A stretch of helical surface lined with leucine, methionine and valine, with charged side chains scattered around it, poses two chemical problems. A binder has to cover the greasy part, and it has to do so without stranding polar groups away from water. The surface here belonged to the DNA repair protein RadC from Sandaracinobacteroides, and the binder was a 65-residue miniprotein.

The target sequence: MHAEALSQGARGTAPARAVRLDDVRDEQLLTGLLSMLVGAPRARSVAGGLLGERGSIAAVLATSDERLAQLGADPQCLGALRLVREITRSVLSRRTVERPTITDSSAIVDLLHAEMAHLPFEQFRVLFLDARHRLLRIETLARGSVRSASVHPSEVARRALELGASAVVLVHNHPSGDPEPSRQDQIVTQRMAAALATLDIDLYDHLVIAPGGHVSFRARGLL

The starting binder: MSDFDKLLEAIDKGFSHKERLRAFGYQAVMIVHDLNGEEIGLSEEEFEELADITFEYAEKYFPEN

In silico complex, binder last:
């Protein structure tokens, strides 16, 4: 029941987690979250609309702010959802040995889609992974000014060595809405893989993000 | 009226803005924990620390006008 979590939040003491987690449903979780900012009647309306359309909190968090607004999320609700996304990224980026592996977590891909799919410009990010493909860190390669032609393999390699990364995943978005890799994307990927390989660092994948979905170089046999 | 609905109504009527933001912080971390499963394994101490950090961000971004 959500009552223990809300009461604990007000007093700053964590509840018995096993009971709380077993009883929680997406609609109660999302309504509870939003009600702290916009009141219960509004929270019920917004949560119901978002979950009725998207089906789950994970799907809601993967939805663009523009679409969420169309479904009824006002600025405070959008702010709340952005903060949940930021907490998710922070938790995943800070974990070391116990971080989920990139191959086991669709939540990381959903988070990247939520953050990047609707950007009006190309942005590159790098996921730095350890030898077990656990996420060490996510870094943006210069916001707003990075294009595929300007992604420098030496910068990624240096950072990988500083972080102790054994593998990386490249991620970028296509503002055009088409997630298909361009010829230039393929050239940049080949150059990156070659440079990292000289240092025994694996370019595990390259993800291209767009509003309609994503494309994996590895899944397409392009790596 | 469900027990959950009664709780929300009580919070609407009885919690200060600061108390609501503390509850928000706790609920946000609960959602993050639920979405990522037991693989992230937050200890009680880590959960509380994240909830406190989230509360601090919420105070900054959702001020009582």
């Amino acid at each position: 029941m959500h009552a223990e979590a809300l009461s604990q939040g007000a007093r700053g003491t964590a509840p018995a987690r096993a009971v709380r987690l077993d009883d929680v449903r997406d609609e109660q979780l999302l309504t509870g979250l939003l009600s702290m900012l916009v009141g219960a009647p509004r929270a019920r309306s917004v949560a119901g609309g978002l979950l009725g359309e998207r089906g789950s909190i994970a799907a809601v968090l993967a939805t663009s702010d523009e679409r969420l607004a169309q479904l009824g999320a006002d600025p405070q609700c959008l702010g709340a959802l952005r903060l949940v996304r930021e907490i998710t990224r922070s938790v995943l980026s800070r974990r070391t040995v116990e971080r989920p592996t990139i191959t086991d977590s669709s939540a990381i891909v959903d988070l990247l889609h939520a953050e990047m799919a609707h950007l009006p410009f190309e942005q590159f990010r790098v996921l730095f992974l350890d030898a077990r493909h656990r996420l060490l860190r996510i870094e943006t390669l210069a916001r707003g000014s990075v294009r595929s032609a300007s992604v420098h393999p030496s910068e990624v390699a240096r950072r990988a060595l500083e972080l102790g990364a054994s593998a990386v995943v490249l991620v970028h978005n296509h503002p055009s809405g088409d997630p298909e890799p361009s010829r230039q994307d393929q050239i940049v990927t080949q150059r990156m893989a070659a440079a990292l390989a000289t240092l025994d660092i694996d370019l595990y994948d390259h993800l291209v993000i767009a509003p309609g979905g994503h494309v994996s170089f590895r899944a397409r046999g392009l790596l | 009226m469900s027990d959950f609905d009664k709780l929300l109504e009580a919070i609407d009527k009885g919690f200060s803005h600061k108390e609501r933001l503390r509850a928000f912080g706790y609920q946000a971390v609960m959602i993050v924990h639920d979405l990522n499963g037991e693989e992230i394994g937050l200890s009680e101490e880590e959960f509380e620390e994240l909830a406190d950090i989230t509360f601090e961000y919420a105070e900054k971004y959702f001020p009582e006008n």

All the structures and outcomes below came from computation, not from experiments. Each mutant was built on the working design, meaning the best binder up to that point, and compared with it. Mutations always refer to the binder.

The call for Phe24Tyr+Glu39Lys was that predicted binding stayed flat. Phe24, on the binder's second helix, lay against the target's Leu33, Met36, Leu37, Ala80 and Leu83. Tyrosine kept those neighbours and added a hydrogen bond to the backbone of Ala80. Lys39 only grazed the target's Arg95, where the glutamate had made no lasting contact. The binder also shifted its position, and the pair was not carried forward.

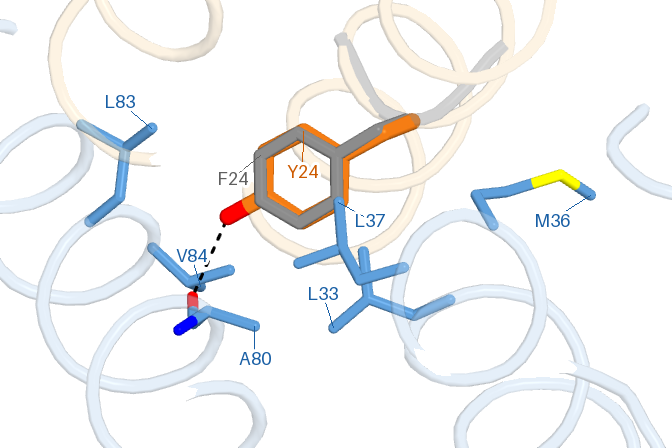
Phe24Tyr among the target's Leu33, Met36, Leu37, Ala80 and Leu83, with the old side chain overlaid in gray, the new one in orange and target residues in blue. Only one of the repeated predictions is pictured each time, with dashes for its possible hydrogen bonds; the text follows the consensus of the predictions, so the two can differ.

With Ile31His, the binder was predicted to grip the target far worse. Ile31, also on the second helix, had rested against the target's Leu29 and Leu33, whereas the histidine mutant could not be placed on the target with any confidence. The likely trouble was that a polar ring, whose nitrogens need hydrogen-bond partners, made a poor substitute for a branched hydrocarbon among leucines. The isoleucine stayed.

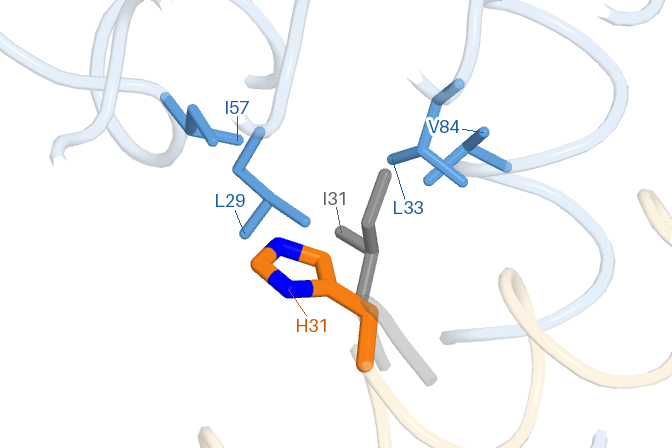
Ile31His with the target's Leu29, Leu33, Ile57 and Val84.

Judged against the working design, the modelled hold of Glu45Trp was neither firmer nor looser. Neither side chain at this third-helix position kept in touch with the target, although the binder's placement changed. Even a large aromatic ring apparently offered nothing without a surface to lie on, and it was set aside.

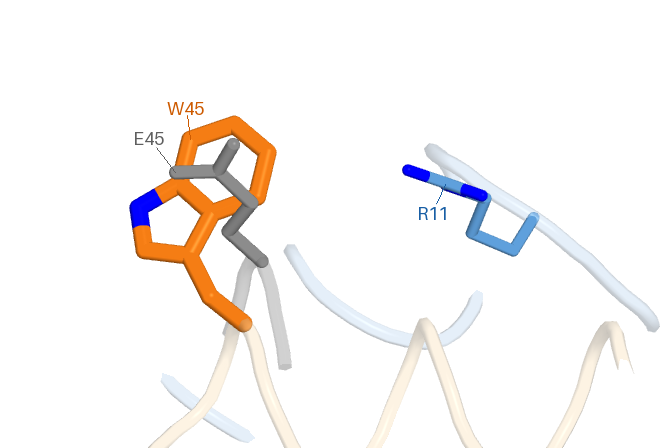
Glu45Trp with the target's Arg11.

When Tyr57Lys was applied, binding was expected to strengthen. Tyr57, on the third helix, had leaned on the target's Leu83. Lysine preserved that contact and added a salt bridge to the target's Glu86. Its construction probably suited this boundary between greasy and charged surface, since a hydrocarbon stem can lie along a leucine while the positive tip reaches a carboxylate. This mutant became the working design.

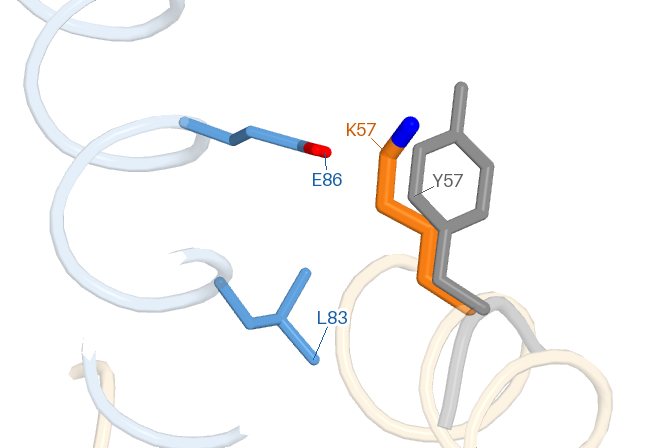
Tyr57Lys beside the target's Leu83 and Glu86.

Swapped into the working design, Ile11Val+Asn36Tyr boosted predicted binding. On the first helix, valine touched the target's Met36 just as isoleucine had. On the second, Asn36 had only brushed the target's Thr88 and Leu92, but tyrosine settled against Thr88, Ser106 and Ala107 and hydrogen-bonded to Asp110. The binder's Glu39 also picked up hydrogen bonds to the target's Ser105 and the backbone of Ala107, while the binder's Gln27 lost its backbone hydrogen bond to the target's Leu29.

A long ring with a polar tip plausibly bridged a gap that asparagine could not, but the mutations were never tested apart, so the credit belonged to the pair. Both joined Lys57 in the working design.

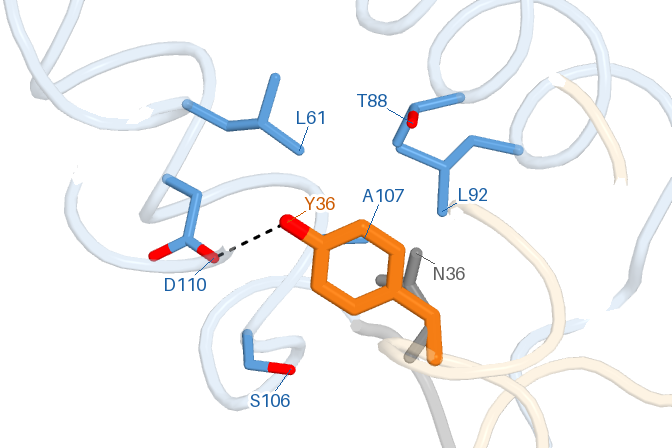
Asn36Tyr with target residues including Thr88, Ser106, Ala107 and Asp110.

Asp34His was likely neutral for predicted binding. Asp34, on the second helix, had a mixed situation, forming a salt bridge with the target's Arg25 while sitting close to the like charge of its Asp26. Histidine gave up the bridge, lay against Arg25 and hydrogen-bonded to Asp26, and both versions touched the target's Leu29. The lost attraction and the relieved repulsion may have cancelled. The aspartate was retained.

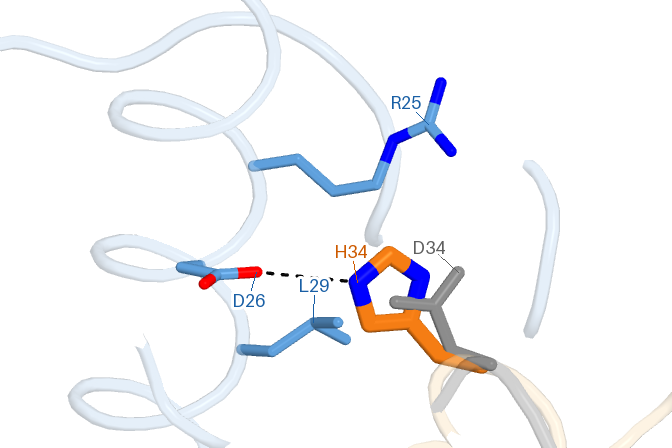
Asp34His near the target's Arg25, Asp26 and Leu29.

For Arg20Lys, the computed verdict was no real change in binding. Arg20, on the second helix, skimmed the target's Ser35 and Met36, and lysine skimmed only Met36. Neither had an acidic partner on the target, so the form of the positive charge probably mattered little. The working design stayed as it was.

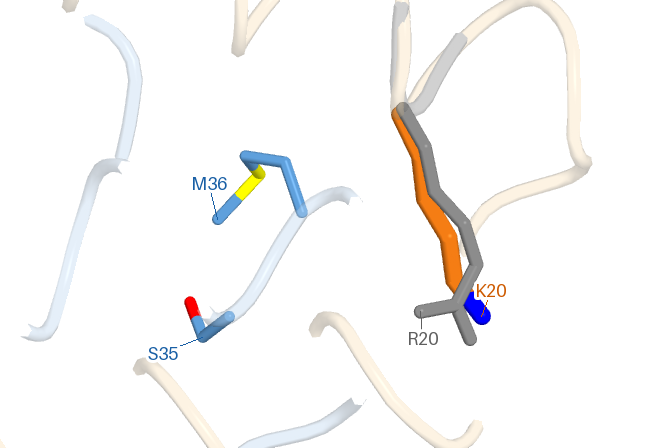
Arg20Lys beside the target's Ser35 and Met36.

With Lys57Arg, the modelled grip was about the same. Arginine reproduced both the contact with the target's Leu83 and the salt bridge to its Glu86. That supported the idea that this position favored a long stem with a positive end, whichever residue supplied it. Lysine remained in place.

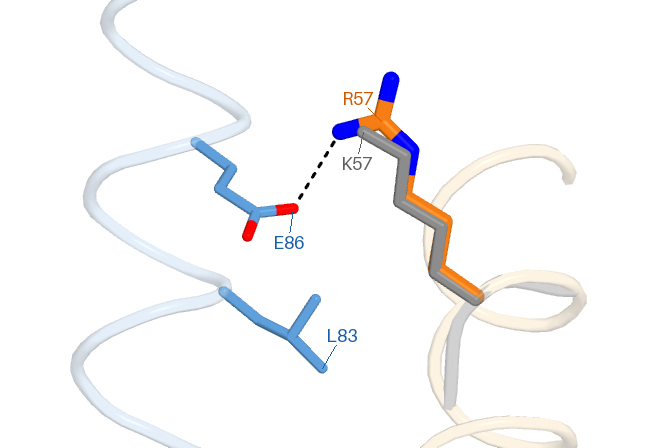
Lys57Arg, old binder overlaid on the new, with the target's Leu83 and Glu86.

Compared with the working design, Phe24Met had a predicted hold that was no tighter and no weaker. Methionine kept the target's Met36 and Leu37 but let go of Leu33, Ala80 and Leu83. New contacts elsewhere, including the binder's Ile40 with the target's Leu92, may have made up the difference. An aromatic ring did not seem essential here, though the phenylalanine was kept.

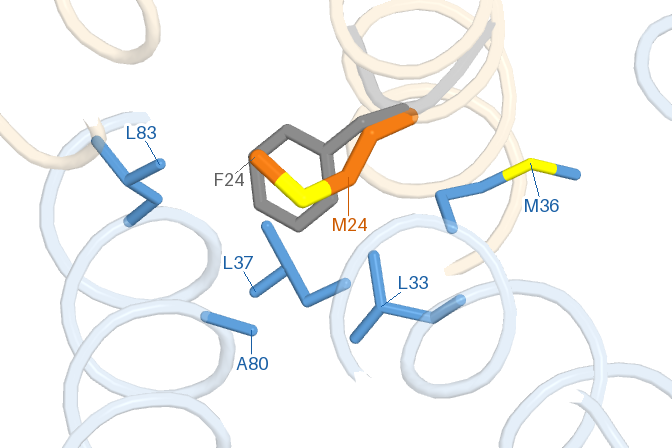
Phe24Met among the target's Leu33, Met36, Leu37, Ala80 and Leu83.

When Phe4Val+Phe24Leu went in, binding was expected to persist unchanged. Phe4, on the first helix, had covered the target's Gln28, Thr31 and Gly32, and the smaller valine reached only Gln28. Leucine at position 24 retained the phenylalanine's neighbours except for the target's Ala80. Both sites apparently tolerated a smaller hydrophobic residue, but the pair was not adopted.

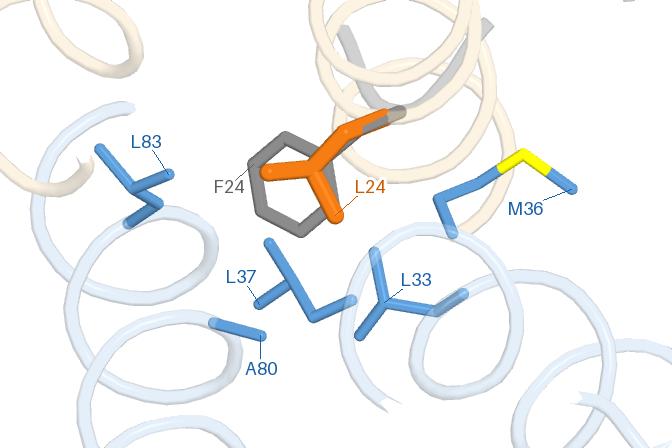
Phe24Leu surrounded by the target's Leu33, Met36, Leu37, Ala80 and Leu83.

Introduced into the working design, Phe62Val severely impaired predicted binding. Phe62, in the loop after the third helix, had spanned the target's Leu37, Gln76, Gly79 and Leu83, and valine held on to Leu37 alone. Glycine has no side chain, so it leaves room on a helix for a broad ring to lie flat, and valine was probably too short to cover that space. A few new contacts elsewhere did not compensate, and the mutant was dropped.

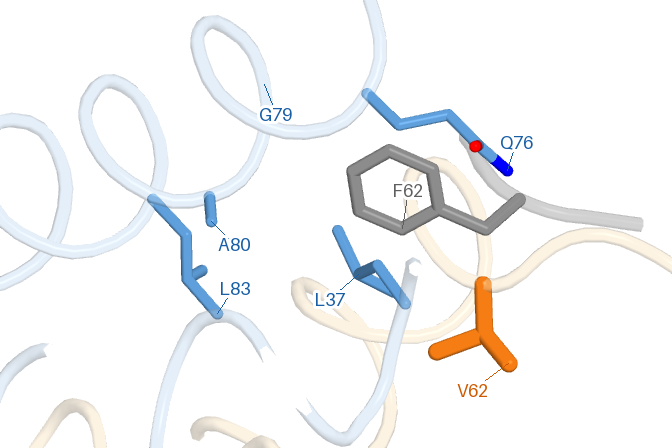
Phe62Val with the target's Leu37, Gln76, Gly79, Ala80 and Leu83.

Arg20Lys+Gln27Thr was predicted to be neutral relative to the working design. Lys20 now rested on the target's Met36, which arginine had only skimmed, and threonine touched the target's Leu33 as glutamine had. Gln27, on the second helix, no longer made a hydrogen bond to the target in this background, so there may have been little to lose. The binder's Glu39 gained a salt bridge to the target's Arg99, but with no overall benefit the pair was left behind.

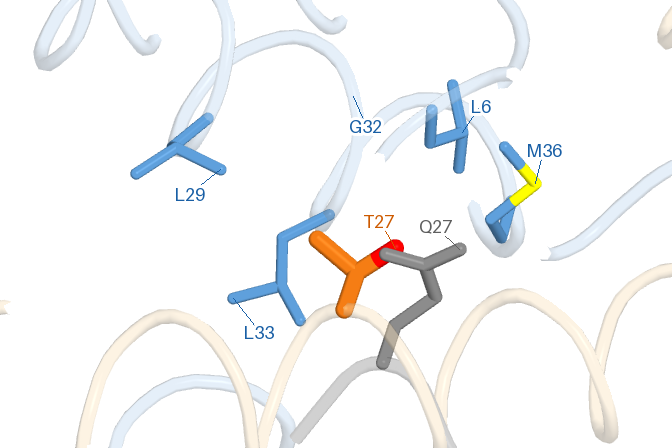
Gln27Thr near the target's Leu29, Gly32, Leu33 and Met36.

The call for Glu39Asp+Phe62Asn was that predicted binding went down. Glu39 had lain against the target's Arg99 and Ser105, with hydrogen bonds running along Ser105, Ser106 and Ala107. The shorter aspartate bonded only to Ser106. Asn62 made a hydrogen bond to the target's Gln76 but gave up the ring's contacts with Leu37, Gly79 and Leu83. The loss fitted the earlier valine result at position 62, although either mutation could have contributed. Neither was kept.

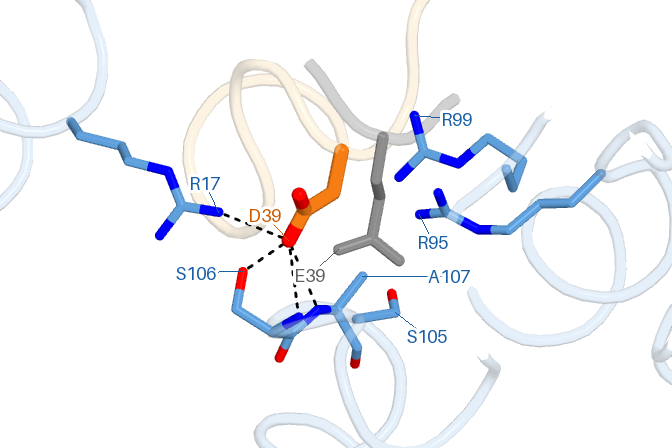
Glu39Asp with target residues including Arg99, Ser105, Ser106 and Ala107.

With Phe24Met+Ala28Ile, the binder was expected to hold on about as well as before. Ala28, on the second helix, had been in faint contact with the target's Leu33, Val84 and Ile87. Isoleucine pressed against these and Leu83, while Met24 kept the phenylalanine's partners apart from Leu83. However, the binder's Val32, Leu42 and Phe62 lost contacts with the target's Ile87, Val91 and Leu83, respectively. The added bulk seemed to redistribute the packing without improving it, and the working design was unchanged.

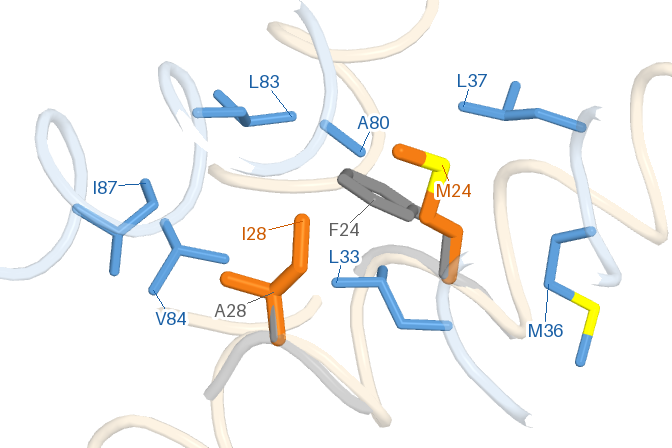
Phe24Met+Ala28Ile, old binder overlaid on the new, with target residues including Leu33, Met36, Leu83, Val84 and Ile87.

Set against the working design, Glu38Asp was neither firmer nor looser in its computed hold. Neither acid at this second-helix position made a persistent contact with the target, so shortening the side chain presumably had nothing to disturb. The glutamate stayed.

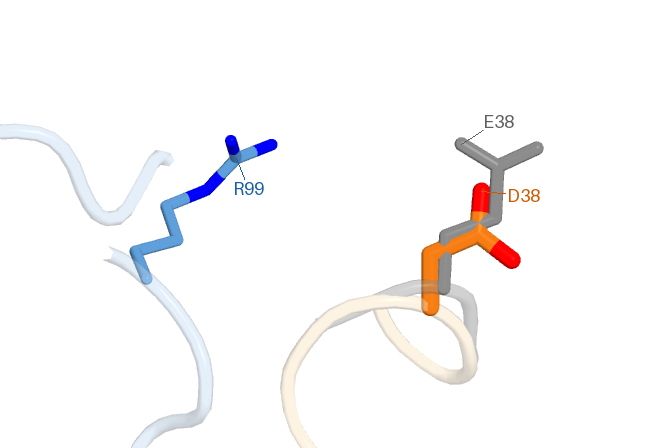
Glu38Asp with the target's Arg99.

When Gln27Val was applied, binding was predicted to hold steady. Valine touched the target's Leu33, as glutamine and threonine had, suggesting that this contact did not need a polar group. On the first helix, the binder's Asp5 lost its salt bridge to the target's Arg44, and its Phe4 and Leu8 lost contacts too, with no evident net cost. The mutation was not taken forward.

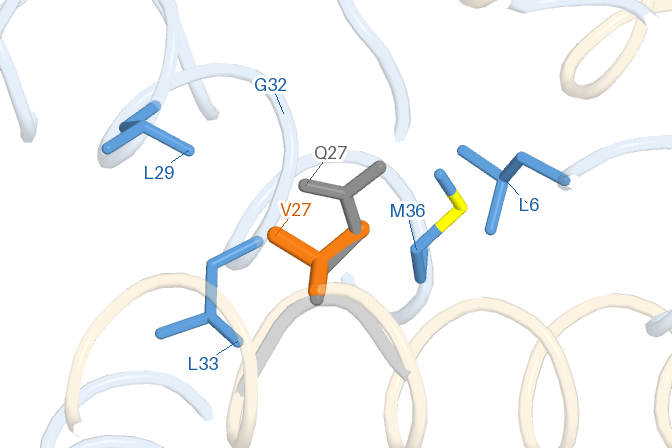
Gln27Val near the target's Leu29, Gly32, Leu33 and Met36.

Placed in the working design, Arg20Phe+Glu49Asp impaired modelled binding. Phe20 lay against the target's Met36 and Leu37, a fuller contact than the arginine's light touch. On the third helix, Glu49 had formed a salt bridge with the target's Arg94, and the shorter aspartate made no stable contact. The binder also moved, and its Asp5 and Asp12 lost their links to the target's Arg44 and Ala40. Either the broken Arg94 bridge or a displacement caused by the new ring could have been responsible. The pair was discarded.

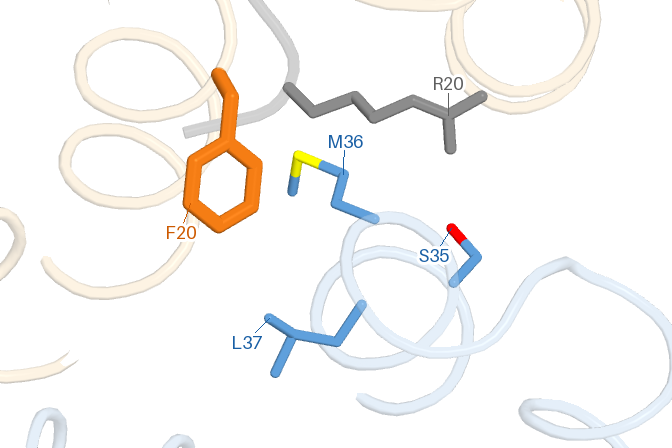
Arg20Phe beside the target's Ser35, Met36 and Leu37.

The best design overall was therefore Ile11Val+Asn36Tyr+Tyr57Lys. It had a confidently modelled interface and was predicted to bind far better than the starting binder.

Its sequence: MSDFDKLLEAVDKGFSHKERLRAFGYQAVMIVHDLYGEEIGLSEEEFEELADITFEKAEKYFPEN

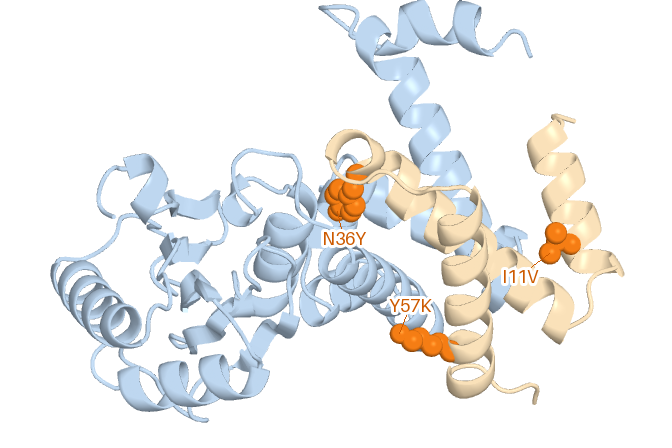
The final complex, with the target in pale blue, the binder in pale orange and the side chains that differ from the start as orange spheres.

Taken together, the predictions favored a binder with hydrophobic anchors and long polar side chains around them. The clearest anchors were Ile31, against the target's Leu29 and Leu33, and the broad ring of Phe62, across its Leu37, Gln76, Gly79 and Leu83. Position 24 also lay on greasy surface but was more forgiving, accepting methionine and, alongside other mutations, leucine or tyrosine.

At the edges, the predictions favored lysine or arginine at position 57, to touch the target's Leu83 while pairing with its Glu86. They also favored Tyr36 reaching toward the target's Asp110, a gain seen only together with Val11. Full-length glutamates at positions 39 and 49, facing the target's Ser105 to Ala107 stretch and its Arg94, looked worth keeping, though each was shortened only in a double mutant. The substitutions tried at positions 27, 34, 38 and 45 made little predicted difference.

The changes to avoid, on these predictions, were a polar ring at position 31 and a small side chain at position 62. Extra bulk or an extra hydrogen bond was no guarantee of progress, and the favored mutants were those that reached new polar partners on the target while leaving the hydrophobic anchors in place.